Side-chain swaps in a minibinder against a bacterial nucleotidyl transferase domain-containing protein

Target sequence: MKAVILVAGKGTRMAKHYEGPKHLLPVNGKPLIEHFLDELPAEIDGLIFVVGGPHEQTIRDHFKDNYKGRPVEYTVQKEQLGLAHAFWSAEGMTEGRWLGAIGDDLISKKAMHALLAEDTAVLAHRSDHPENFGVLVADDDGNLVRSVEKPQEFISDLVWTGHMVMDQDFFQARVEPSARGEYETPDVWTKLSQEYGKKIKIVESDFWLPINDKDQLEAAEQALQERGQ

Starting binder sequence: SERAEARRQLEGQLRQLRRLDGIEPGARARVVKALYQLRKMIADPGTSYADILAQIREVARLLPEAARALRRRLAQ

All structures and effects here are computed rather than measured, with each effect judged by how a predicted interface scores.

1. What does aspartate in place of binder Arg28, on helix 2, do? Result: The swap is predicted to be deleterious. Arg28 rests against target Arg126, hydrogen-bonds to the Ser127 backbone and forms a salt bridge with Asp157. The variant cannot be placed reliably, perhaps because this acidic patch repels another carboxylate.

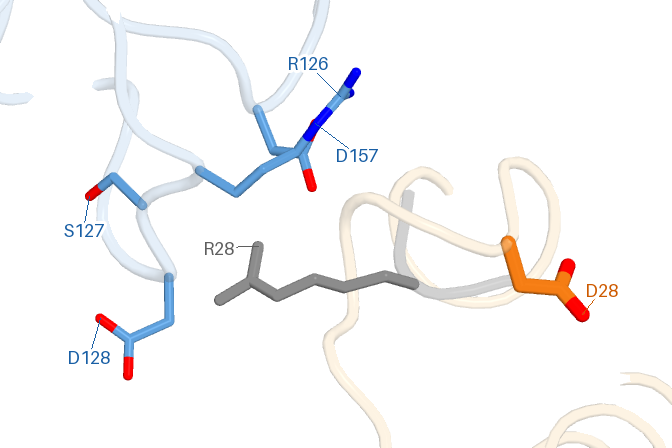
Aspartate in place of Arg28, overlaid on the parent's pose, with the old side chain gray, the new one orange and target Arg126, Ser127, Asp128 and Asp157 blue. Each close-up shows one of several predicted models, with close polar atoms joined by dashes; some don't hold up in repeat predictions, and the text doesn't count them.

2. How does tyrosine in place of binder Leu14, on helix 1, fare? Result: It is predicted to improve binding and enters the parent sequence. Leucine touches only target Asp128, whereas tyrosine also reaches His129, suggesting that a polar-tipped ring suits this loop. Binder Arg28 takes over the Asp128 salt bridge from Arg18, and binder Arg39 loses contact with His129.

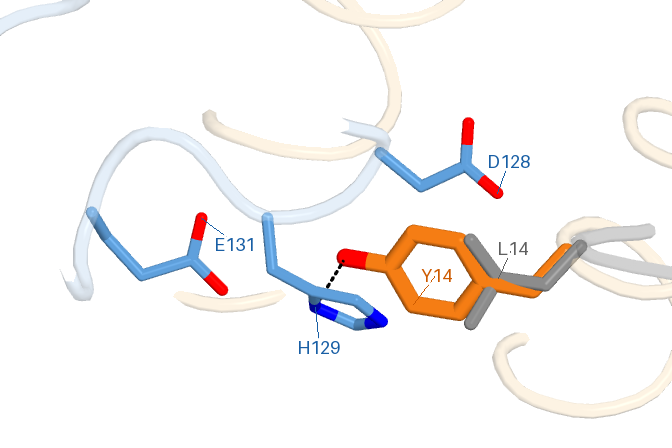
Tyrosine in place of Leu14, with target Asp128, His129 and Glu131.

3. What follows from phenylalanine in place of binder Val32, on helix 2? Result: The variant is far inferior by the score. Valine nestles against target Pro130, Phe154 and Asp157. No dependable arrangement emerges with phenylalanine, whose ring is probably too bulky for that space.

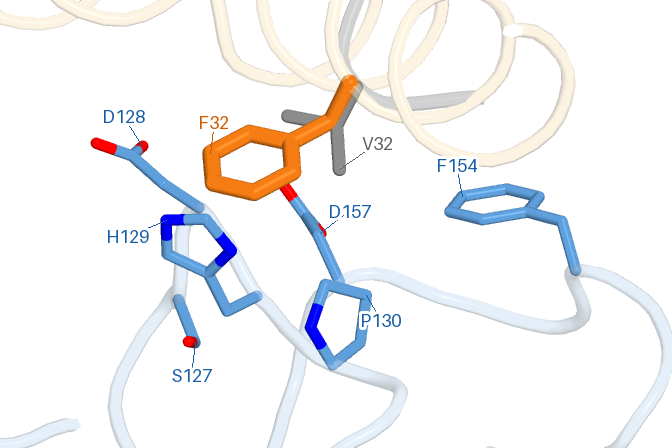
Phenylalanine in place of Val32, overlaid on the parent's pose, with target residues including Pro130, Phe154 and Asp157.

4. What about isoleucine in place of binder Lys33, on helix 2? Result: This is predicted to impair binding severely. Lysine lies against target Phe154, and the variant's placement is uncertain. A flexible, positively charged chain may suit that aromatic ring better than a branched hydrocarbon does.

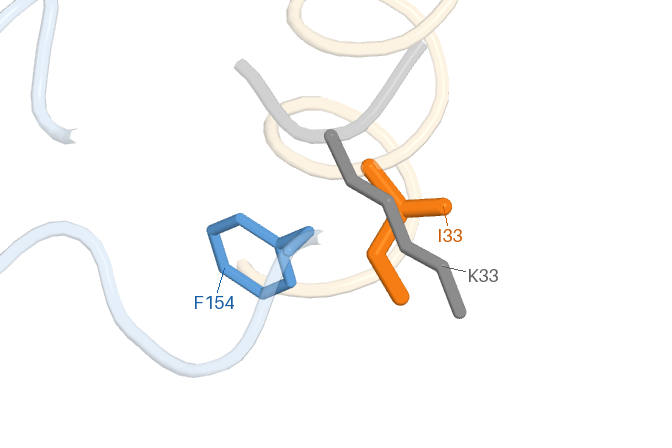
Isoleucine in place of Lys33, with target Phe154.

5. How does phenylalanine in place of binder Tyr14 compare? Result: It is predicted to be strongly deleterious. Tyrosine contacts target Asp128 and His129, and without its hydroxyl the complex has no trustworthy geometry. The polar tip appears important, although no specific hydrogen bond explains why.

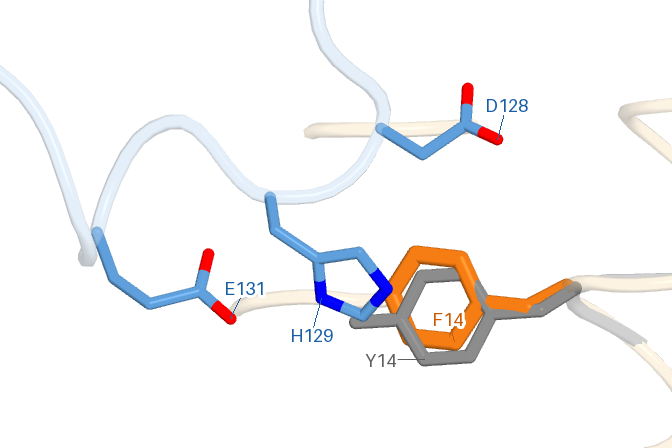
Phenylalanine in place of Tyr14, overlaid on the parent's pose, with target Asp128, His129 and Glu131.

6. What does leucine in place of binder Lys33 do? Result: By the score, it is far inferior to the parent sequence. As with isoleucine, the binder cannot be positioned with confidence. Moving the branch point offers no rescue, so lysine's reach or charge may be what matters beside target Phe154.

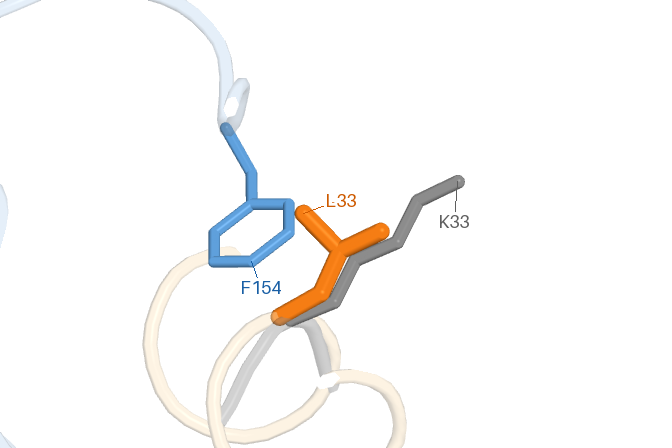
Leucine in place of Lys33, overlaid on the parent's pose, with target Phe154.

7. What is the effect of tyrosine in place of binder Arg18, on helix 1? Result: Binding is predicted to be greatly impaired. Arg18 now only grazes target Asp128, yet the variant has no reliable placement. So faint a contact does not explain the loss, though attraction to the acidic surface might.

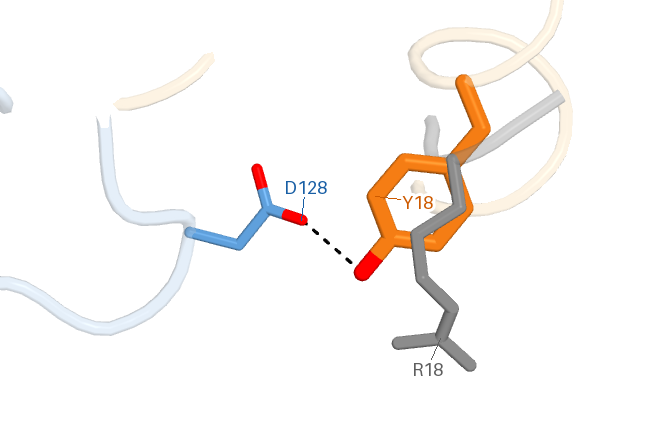
Tyrosine in place of Arg18, with target Asp128.

8. How does phenylalanine in place of binder Tyr36, on helix 2, fare? Result: The swap is predicted to be strongly beneficial and is carried forward. The hydrogen bond to the backbone of target Pro151 disappears, but the ring keeps Pro130, Glu131, Glu153 and Phe154 and adds Gln152. Binder Val32 also gains contact with target Asp128. With no hydroxyl to accommodate, the ring may settle more snugly.

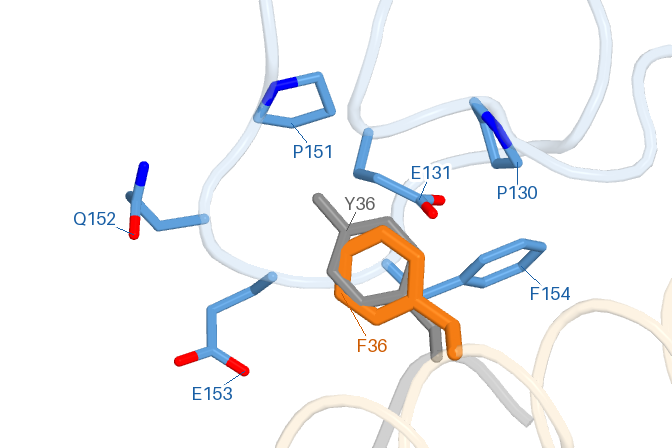
Phenylalanine in place of Tyr36, with target Pro130, Glu131 and Pro151 through Phe154.

9. What happens with tryptophan in place of binder Lys40, on helix 2? Result: This step is predicted to impair binding sharply. Lysine forms a salt bridge with target Glu153 and a hydrogen bond to the Gln152 backbone. Tryptophan merely leans on Gln152, which apparently cannot make up for those polar links.

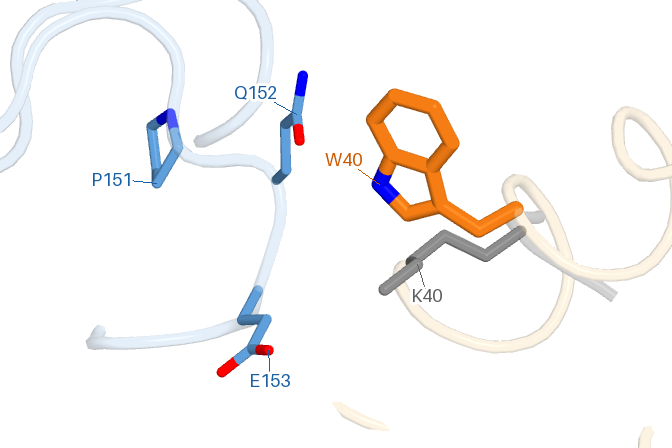
Tryptophan in place of Lys40, with target Pro151, Gln152 and Glu153.

10. What about glutamate in place of binder Tyr14? Result: The variant is inferior by the score. Tyrosine's packing against target Asp128 and His129 dwindles to a brush with His129, possibly because Asp128 repels the new charge. Binder Arg39 trades packing against target Glu131 for contacts with His129 and the Asp128 backbone, while binder Arg28 loses its hydrogen bond to target Ser127.

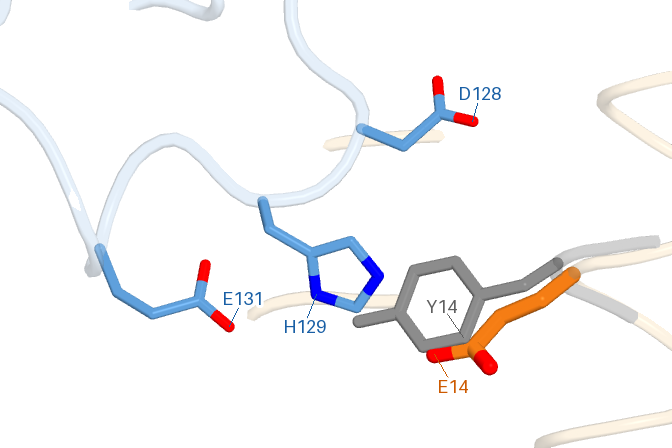
Glutamate in place of Tyr14, with target Asp128, His129 and Glu131.

11. With Phe36 now in the parent sequence, what does tyrosine in place of binder Arg18 do? Result: Again it is predicted to be strongly deleterious. Both side chains only skim target Asp128, so direct contacts leave the effect unexplained. Loss of positive charge would fit both steps.

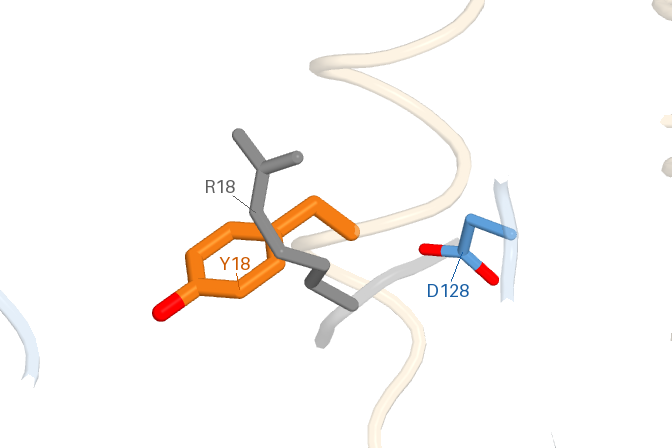
Tyrosine in place of Arg18, shown with target Asp128.

12. How does lysine in place of binder Arg39, on helix 2, compare? Result: It is predicted to be neutral, and the parent sequence keeps arginine. Either residue lies against target Glu131 and forms a salt bridge with it, suggesting that the charge matters more than the group carrying it.

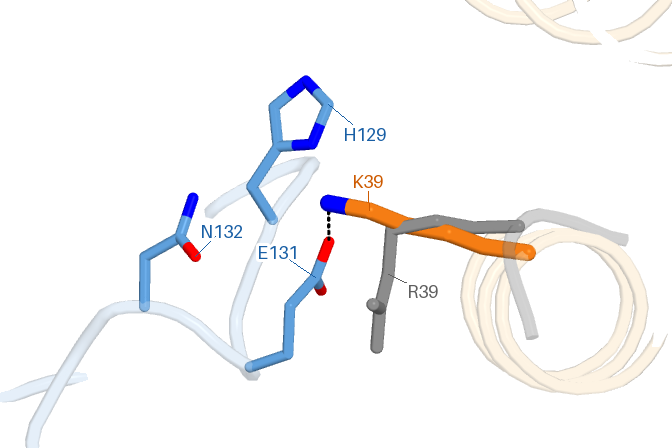
Lysine in place of Arg39, with target His129, Glu131 and Asn132.

13. What follows from threonine in place of binder Ala29, on helix 2? Result: The variant is superior by the score and becomes the parent sequence. Alanine scarcely reaches target Phe154 and Asp157, whereas threonine sits against Asp157 and hydrogen-bonds to it. That gain seems to outweigh binder Arg28 losing its contacts with target Arg126, Ser127 and Asp157.

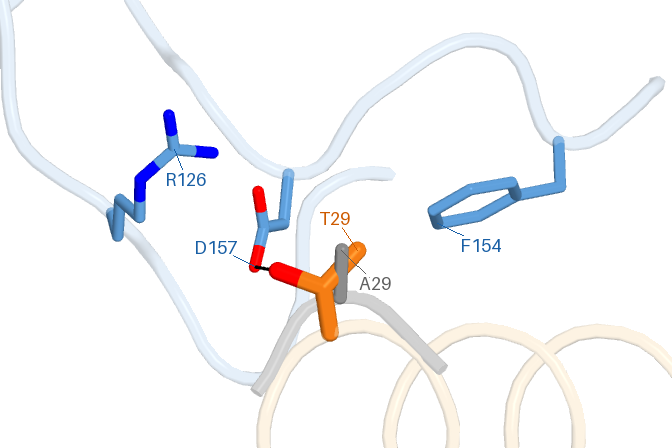
Threonine in place of Ala29, with target Arg126, Phe154 and Asp157.

14. What is the effect of valine in place of binder Pro25, on helix 2? Result: Predicted binding is essentially unchanged, so proline stays. Proline has no consistent target contact in the parent sequence, while valine touches target Arg126. This peripheral contact appears to add little.

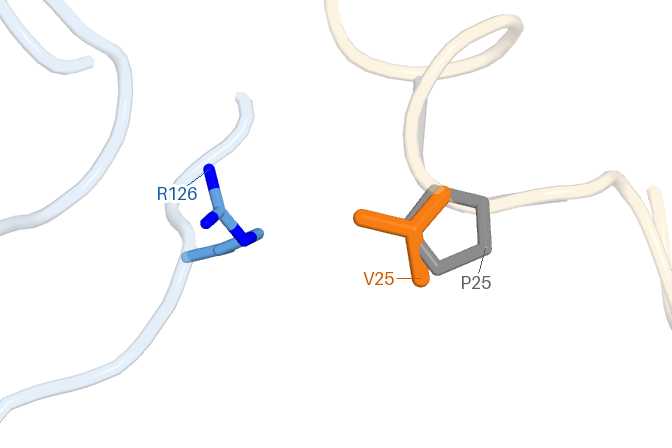
Valine in place of Pro25, with target Arg126.

15. What happens with lysine in place of binder Arg28? Result: The swap is predicted to impair binding. Both residues form a salt bridge with target Asp128, so the contacts do not account for the difference. Arginine's broad guanidinium group may engage the carboxylate better.

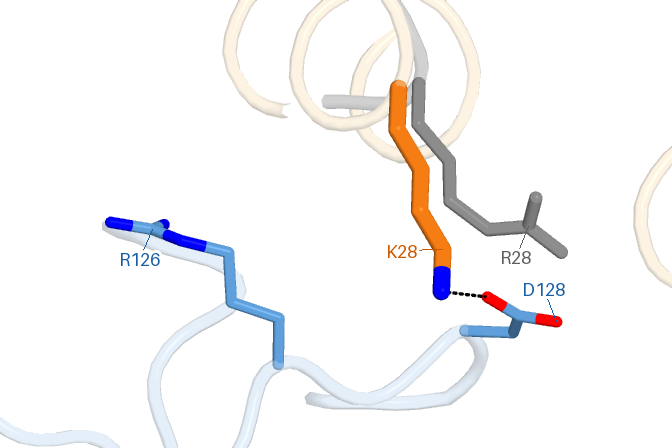
Lysine in place of Arg28, with target Arg126 and Asp128.

The best design carries tyrosine in place of Leu14, threonine in place of Ala29 and phenylalanine in place of Tyr36. It is far superior to the start by the score, and its interface is predicted with confidence.

Final binder sequence: SERAEARRQLEGQYRQLRRLDGIEPGARTRVVKALFQLRKMIADPGTSYADILAQIREVARLLPEAARALRRRLAQ

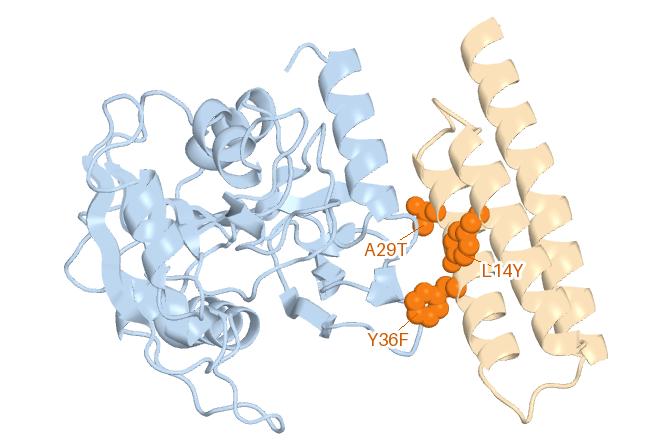
The whole final complex, with the target pale blue, the binder pale orange and the side chains that differ from the start as orange spheres.

Against this target, the predictions favor a closely fitted nonpolar center surrounded by polar and positive side chains. Binder Phe36 supplies a plain aromatic ring between the target's Pro130–Glu131 and Gln152–Phe154 segments, while the compact binder Val32 meets target Asp128 and Pro130. Hydroxyl-bearing residues are favored at binder Tyr14, beside target His129, and binder Thr29, bonded to target Asp157. Binder Leu17 also touches target Asp128, though no swap tests it.

Around that center, the predictions favor binder Arg28 at target Asp128, Lys33 at target Phe154, arginine or lysine at position 39 facing target Glu131, and Lys40 at target Gln152 and Glu153. They also favor keeping binder Arg18 despite its minimal contact, and accept either proline or valine at 25. The binder swaps they advise against are acidic residues at 14 or 28, lysine at 28, phenylalanine at 14 or 32, branched hydrocarbons at 33, and aromatic rings replacing the positive charges at 18 or 40.